Scientist: The target is a phage tail protein from Planctomycetaceae, possibly just one domain of it: MKQLAISSSLMSYWRDEVVVDLPTIYPGMRLDTSSLPGWLEWRTEFWKPYAQRSGQWELQRLSVEVHVYAKGLDTGPVLQRLIDGVLPVLTRKTIEVHDYEQSGTPLLGYVRLDEPEVRELSREELNRSGSTLRHALIEWRGRAQEVT

The starting design is a 93-residue minibinder: SFEEFQRKGRILLYEFVLLTIEIIDEYVDSMSVEEFIEQLDSSFRDFRKILRKLRREMGVFSEETRRFIREVERQVDRMKRFLLELFLEEKRQ

Computed backbone of the complex, before any changes:
């Protein structure tokens, strides 16, 4: 199953379901963050394939990473509220995978994301203006299966 | 509608399949083949129960629905064989 279709379907789902009032930066996108109170960064990684015989349904291991950045004087509660706001979007979700490069956007399969792992990566990071910048990483592991 | 039932039923089927693959990833080294077969049987009994509940709640009882459910039952049989083969291949490592 095409990795591009999985990634595009996940990004489309995220865009439609995320409710926090902050922009998400996707791969290859440029955004000036200097005036933003915070933002999200999105990344998809694909992992070791399963041991499968020829002619079987394709399976893929993957992860979705979302980096959460928050600026301001009240950094602790703000960061935690953002994390709480985005965790439900992908946690234990089964999502349709479509091929957006083909007419009619055919269904190719399904991807499911599990319980996330959350790590705070910096507590003292400063932005260019000297205000506190907080940073957390949320990682969902998952698997995708093509339809039979 | 039948189309919405079909869509939700397929999502549910693949949810159970993908949850089973997670079990393989976590437990292939510690779970016996017999234990895995019992897990498969239990999981897909639960799937069938939830699918019947979904059909009842949506009020969809057409001939199209009966055909779809028969197709899903055949898919479950193929999926169980596929998942068992996957477990065995992953265990062989």
């Amino acid at each position: 199953m095409k990795q591009l279709a999985i990634s595009s379907s996940l990004m489309s789902y995220w865009r439609d379901e995320v409710v926090v009032d902050l922009p998400t930066i996707y791969p290859g996108m440029r955004l000036d963050t200097s005036s933003l109170p915070g933002w999200l960064e999105w990344r998809t990684e694909f992992w070791k394939p399963y041991a499968q015989r020829s002619g079987q349904w394709e399976l893929q291991r993957l992860s979705v990473e979302v980096h959460v950045y928050a600026k301001g004087l009240d950094t602790g509660p703000v960061l935690q509220r953002l994390i709480d706001g985005v965790l439900p979007v992908l946690t234990r979700k089964t999502i349709e995978v479509h091929d957006y490069e083909q007419s009619g956007t055919p269904l190719l399969g399904y991807v499911r994301l599990d319980e996330p792992e959350v790590r705070e990566l910096s507590r003292e990071e400063l932005n260019r203006s000297g205000s506190t910048l907080r940073h957390a990483l949320i990682e969902w592991r998952g698997r995708a299966q093509e339809v039979t | 509608s039948f189309e919405e039932f079909q869509r939700k039923g397929r999502i549910l089927l693949y949810e159970f399949v993908l949850l089973t693959i997670e079990i393989i990833d976590e437990y292939v080294d510690s779970m016996s083949v017999e234990e895995f077969i019992e897990q498969l049987d239990s999981s897909f009994r639960d799937f069938r129960k939830i699918l019947r509940k979904l059909r009842r709640e949506m009020g969809v009882f057409s001939e199209e629905t009966r055909r779809f459910i028969r197709e899903v039952e055949r898919q479950v049989d193929r999926m169980k064989r596929f998942l068992l083969e996957l477990f065995l291949e992953e265990k062989r490592q």

How does it sit?

Colleague: Every structure and binding effect here is computed, and none is measured. The binder lays helices 1 and 3 against the target's strands and neighbouring loops. On helix 1, Ile11, Tyr14, Leu18 and Ile21 pack along a surface that includes the target's Tyr110, Arg112, Arg143 and Leu59, while Arg7, Glu15 and Asp25 form salt bridges. Helix 3 covers the region around the target's Tyr50 and Trp57. Each round is compared with the parent, the best design so far.

Scientist: Does Q75H, on helix 3, weaken or strengthen the predicted grip?

Colleague: It weakens it greatly. The binder's Gln75 hydrogen-bonds to the target's terminal Thr148, whereas the histidine variant has no reliable placement on the target. A rigid ring may be a poor stand-in for a flexible amide, but the contacts don't explain so large a fall. The starting design remains the parent.

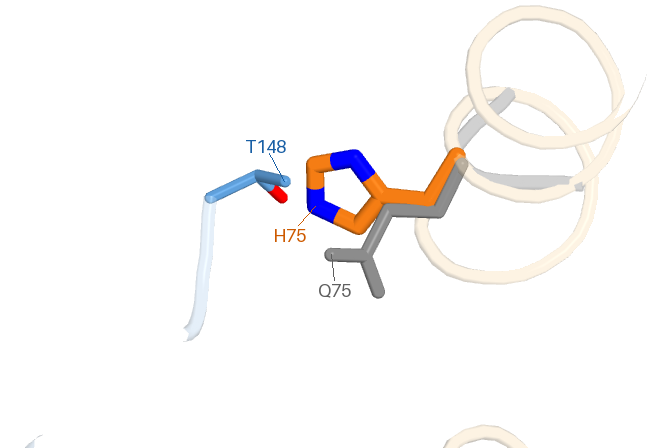
Q75H near the target's Thr148, with the variant overlaid on the earlier design's pose, the old side chain gray, the new one orange and target residues blue. Dashes in these pictures mark polar contacts in a single prediction; the discussion ignores those that don't recur across predictions.

Scientist: Does predicted binding survive E22Q intact?

Colleague: Yes, and it improves. Glu22, on the binder's helix 1, rests against the target's Arg143 but brings a negative charge close to the target's Asp114. Glutamine has nearly the same shape without the charge, and it packs against both. Relief of that repulsion probably explains the gain, even though the binder's Arg92 now comes near the target's similarly charged Arg53. This variant becomes the parent.

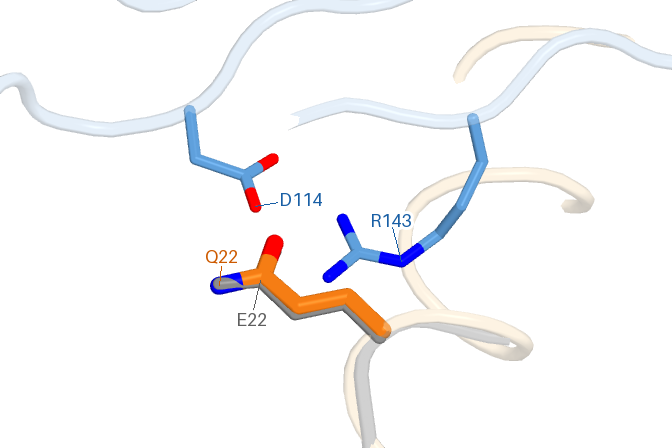
E22Q beside the target's Asp114 and Arg143.

Scientist: I'm tempted to drop F82Y. Would that mean missing a better binder?

Colleague: Yes, keep it; it is predicted to bind better. In the parent, Phe82 on helix 3 lies against the target's Gln56, Trp57 and Leu59. Tyrosine keeps Gln56 and Trp57, gives up Leu59, reaches Arg53 and Gln145, and hydrogen-bonds to the latter. A ring with a polar tip seems to suit this partly polar pocket, despite small packing losses elsewhere. The parent now carries E22Q and F82Y.

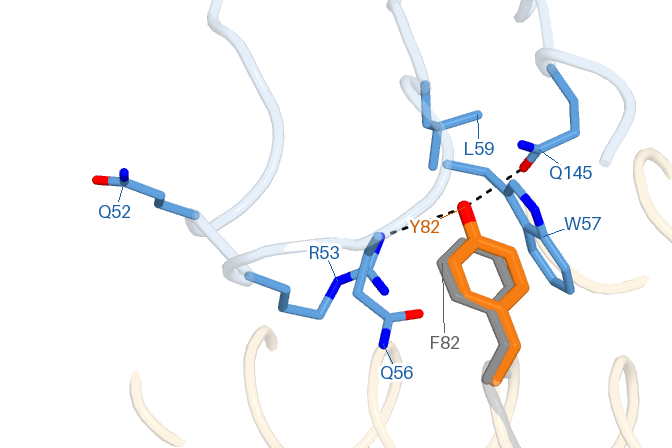
F82Y among the target's Gln52, Arg53, Gln56, Trp57, Leu59 and Gln145.

Scientist: Does R78M leave the computed affinity intact?

Colleague: Yes, it stays about level. Arg78 on helix 3 only grazes the target's Trp57. Methionine settles against Trp57 and Thr148, but the binder's neighbouring Met79 loses its own hold on Trp57. One contact may simply replace another, and the parent stays as it is.

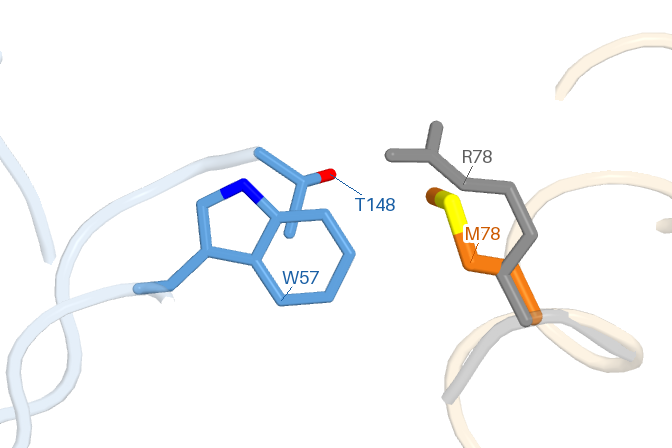
R78M with the target's Trp57 and Thr148.

Scientist: Choose one label for M79Q: beneficial, detrimental or neutral.

Colleague: Neutral, by prediction. Like the binder's Met79, glutamine lies against the target's Trp57, and its amide adds a hydrogen bond to the target's Gln145. However, the binder's Tyr82 loses its bond to Gln145, and Glu15 loses one to the target's Thr94. It looks like a reshuffling of polar partners with no net gain, so Met79 stays.

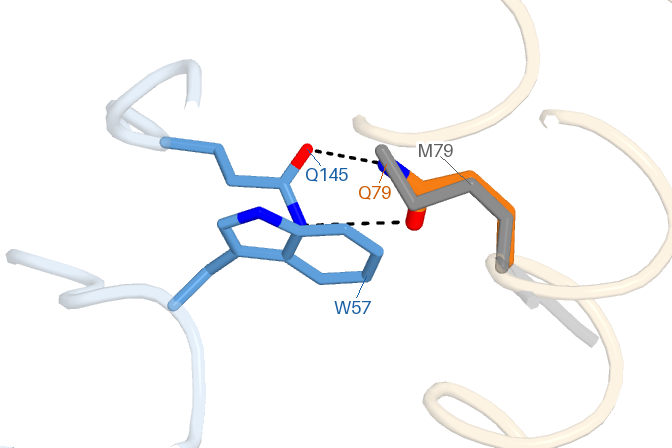
M79Q next to the target's Trp57 and Gln145.

Scientist: Would R10L be expected to loosen or tighten the grip?

Colleague: Neither; the predicted grip is essentially unchanged. Arg10 on helix 1 merely brushes the target's Tyr110, and leucine does the same. The position is probably too peripheral for a hydrophobic side chain to bury much surface. The substitution isn't carried forward.

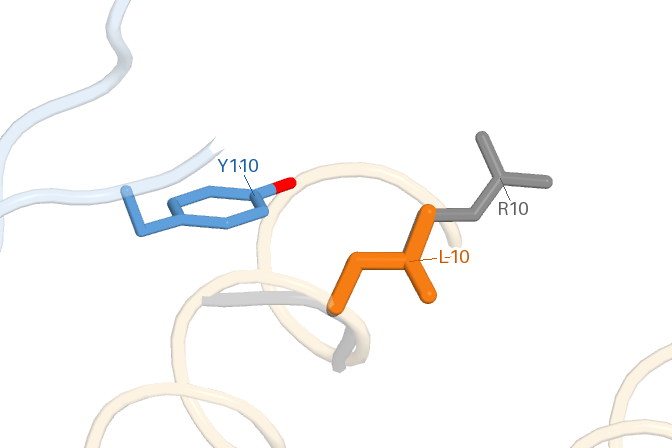
R10L near the target's Tyr110.

Scientist: Does binding come through E85R intact?

Colleague: Yes, intact in the predictions. In the parent, Glu85 on helix 3 has only glancing contact with the target's Arg53 and Gln56. Arginine leans on Gln56. Since reversing the charge matters so little, the glutamate is probably gaining little from Arg53. The parent is unchanged.

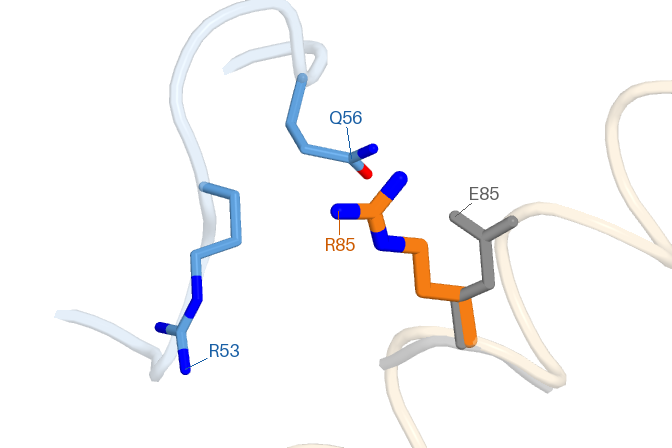
E85R alongside the target's Arg53 and Gln56.

Scientist: Would I miss a better binder by leaving out L18M?

Colleague: No, leave it out; predicted binding falls sharply. Leu18 sits in the middle of the binder's helix 1, nestled against the target's Tyr110, Val111, Arg112, Arg143 and Gln145. With methionine, no dependable bound arrangement emerges, so there are no new contacts to inspect. Both residues are hydrophobic, which suggests that the site wants leucine's compact, branched shape over a longer, more flexible chain. Leu18 stays.

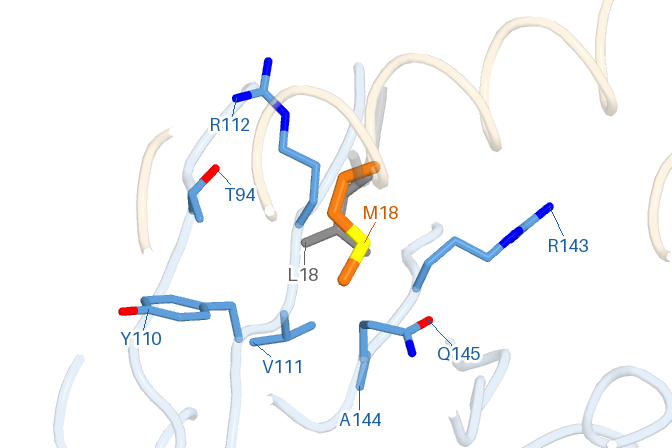
L18M amid the target's Thr94, Tyr110, Val111, Arg112, Arg143, Ala144 and Gln145.

Scientist: Is affinity preserved with E15D?

Colleague: Yes, the modelled affinity holds. Glu15 on helix 1 hydrogen-bonds to the target's Thr94, forms a salt bridge with Arg112 and packs against both. The shorter aspartate loses the packing on Arg112 but keeps the hydrogen bond and the salt bridge. Either acid apparently reaches far enough, and the parent keeps its glutamate.

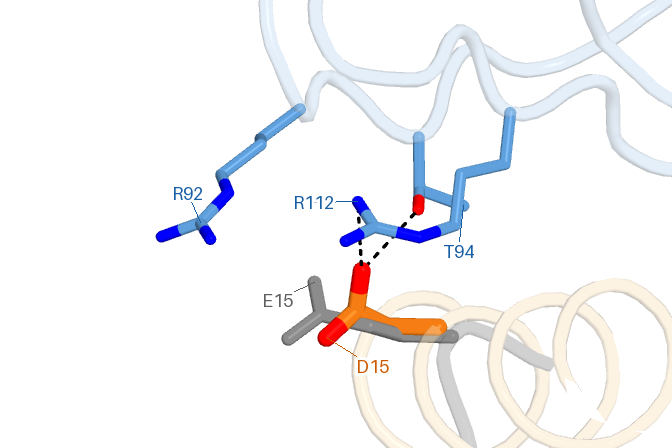
E15D with the target's Arg92, Thr94 and Arg112.

Scientist: Is M79I beneficial, detrimental or neutral?

Colleague: It is predicted to be neutral. Isoleucine gives up the methionine's contact with the target's Trp57 and finds no lasting replacement, while the binder's Tyr14 gains a hydrogen bond to the target's Thr148. Taken with M79Q, this suggests that little depends on the side chain at 79. The parent carries on unchanged.

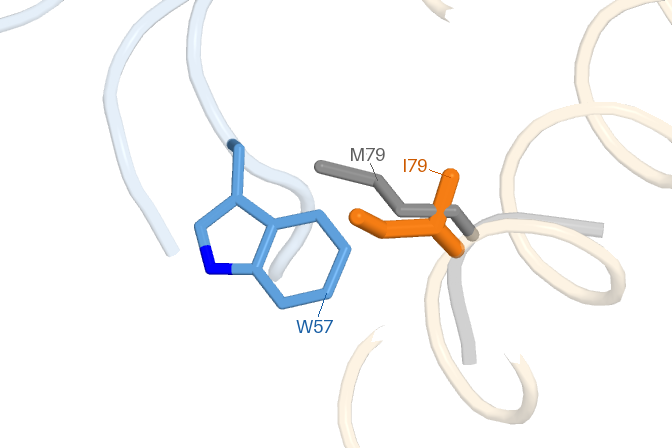
M79I near the target's Trp57.

Scientist: Does I21W strengthen or weaken the binder's hold?

Colleague: It weakens the predicted hold. Ile21 on helix 1 fits against the target's Tyr50, Leu59 and Arg143. Tryptophan keeps Tyr50 and Leu59 but loses Arg143. On helix 3, Tyr82 also loses its packing and hydrogen bond with the target's Gln145, and Glu90 its salt bridge with the target's Arg61. The bulky ring probably disturbs the seating of both helices. Ile21 is retained.

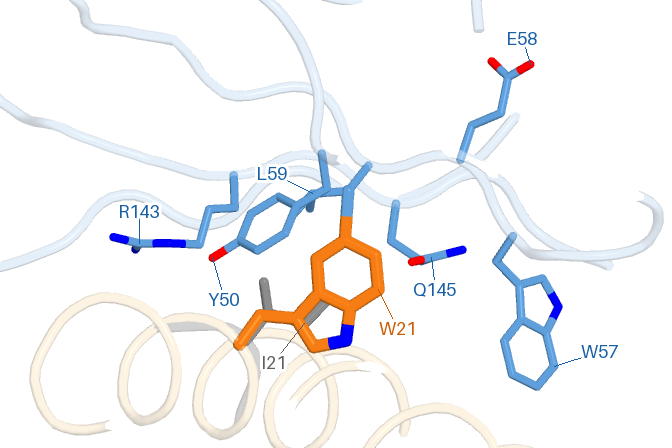
I21W among the target's Tyr50, Trp57, Glu58, Leu59, Arg143 and Gln145.

Scientist: Does binding survive Y82L intact?

Colleague: No, it is predicted to weaken. The binder's Tyr82 spans the target's Arg53, Gln56, Trp57 and Gln145, whereas leucine reaches only Trp57 and cannot hydrogen-bond through its side chain. The binder's Arg78 picks up a bond to the target's Thr148, and Leu83 meets Trp57, but these apparently don't make up for the lost coverage. Tyrosine stays.

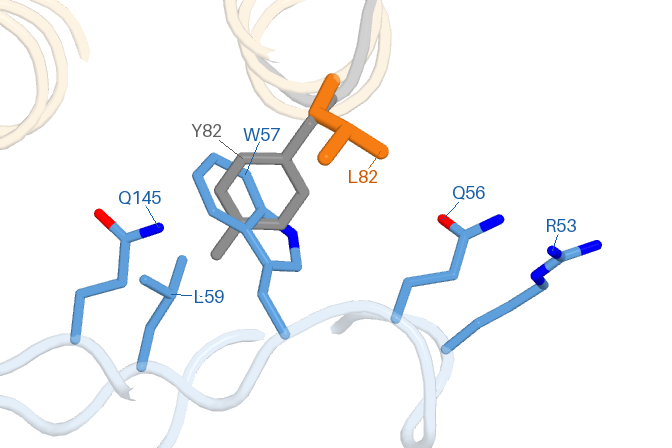
Y82L with the target's Arg53, Gln56, Trp57, Leu59 and Gln145.

Scientist: Suppose I drop V17Q. Am I passing up a better binder?

Colleague: No, drop it; computed binding declines. Val17 on helix 1 is scarcely in contact with the target's Gln145, and glutamine forms a hydrogen bond to it. The contacts alone don't explain the decline. Perhaps taking an amide out of water costs more here than the new bond repays. The parent keeps valine.

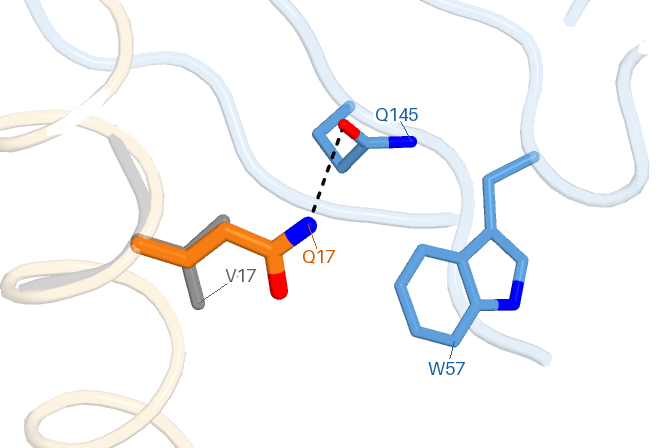
V17Q near the target's Trp57 and Gln145.

Scientist: Does Y82M leave affinity intact?

Colleague: No, the expected affinity drops. Like leucine, methionine at binder position 82 touches only the target's Trp57, losing Arg53, Gln56 and Gln145 along with the hydrogen bond. Across phenylalanine, leucine, methionine and tyrosine, the pattern suggests that hydrophobicity isn't sufficient, and that a broad ring with a hydroxyl serves this pocket better. Tyr82 remains in the parent.

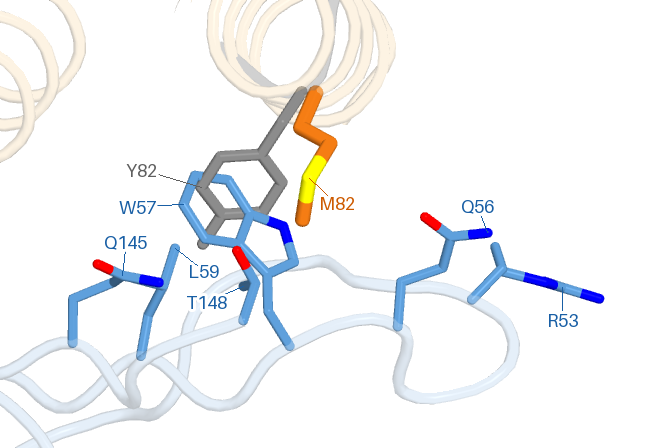
Y82M with the target's Arg53, Gln56, Trp57, Leu59, Gln145 and Thr148.

Scientist: Which label fits L19Q: beneficial, detrimental or neutral?

Colleague: Neutral, as modelled. Leu19 on helix 1 rests on the target's Arg112, and glutamine rests there too. That contact doesn't seem to require a hydrophobic side chain. The parent is kept.

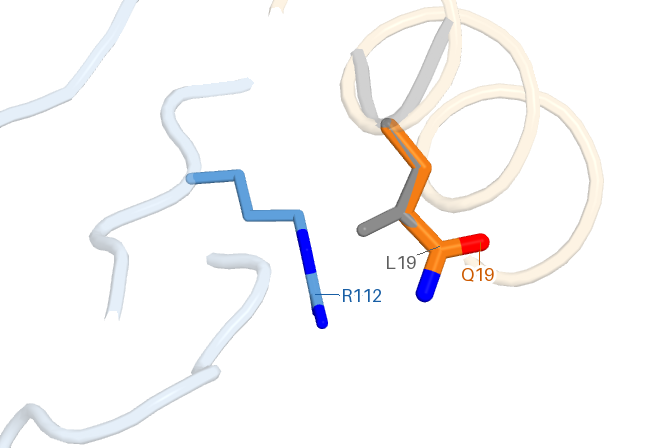
L19Q against the target's Arg112.

Scientist: Which design comes out best overall?

Colleague: The one carrying E22Q and F82Y. It is predicted to bind far better than the start, and its interface is modelled with confidence: SFEEFQRKGRILLYEFVLLTIQIIDEYVDSMSVEEFIEQLDSSFRDFRKILRKLRREMGVFSEETRRFIREVERQVDRMKRYLLELFLEEKRQ

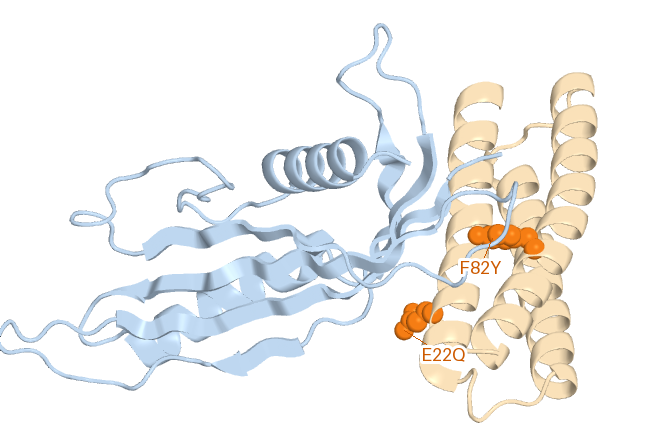
The whole final complex, with the target pale blue, the binder pale orange and the side chains that differ from the start as orange spheres.

Scientist: What does this target want from a binder?

Colleague: The predictions favor a helix 1 with closely fitted hydrophobic residues: leucine at 18 and isoleucine at 21, with Ile11 and Tyr14 packing on the target's Tyr110. Around them, the binder's Arg7 pairs with the target's Glu96, either acid at 15 with Arg112, and Asp25 with Arg61 and Arg143, although positions 7, 11, 14 and 25 are untested. At 22, a neutral amide is favored over an acid beside the target's Asp114. On helix 3, they favor tyrosine at 82, lying against the target's Trp57 and reaching Gln145. Binder positions 10, 19, 78, 79 and 85 tolerate the substitutions tried, with no clear gain.

They disfavor methionine at 18, tryptophan's bulk at 21, leucine or methionine at 82, glutamine at 17 and histidine at 75. An added hydrogen bond or packing contact is not, by itself, enough to raise predicted binding to this target.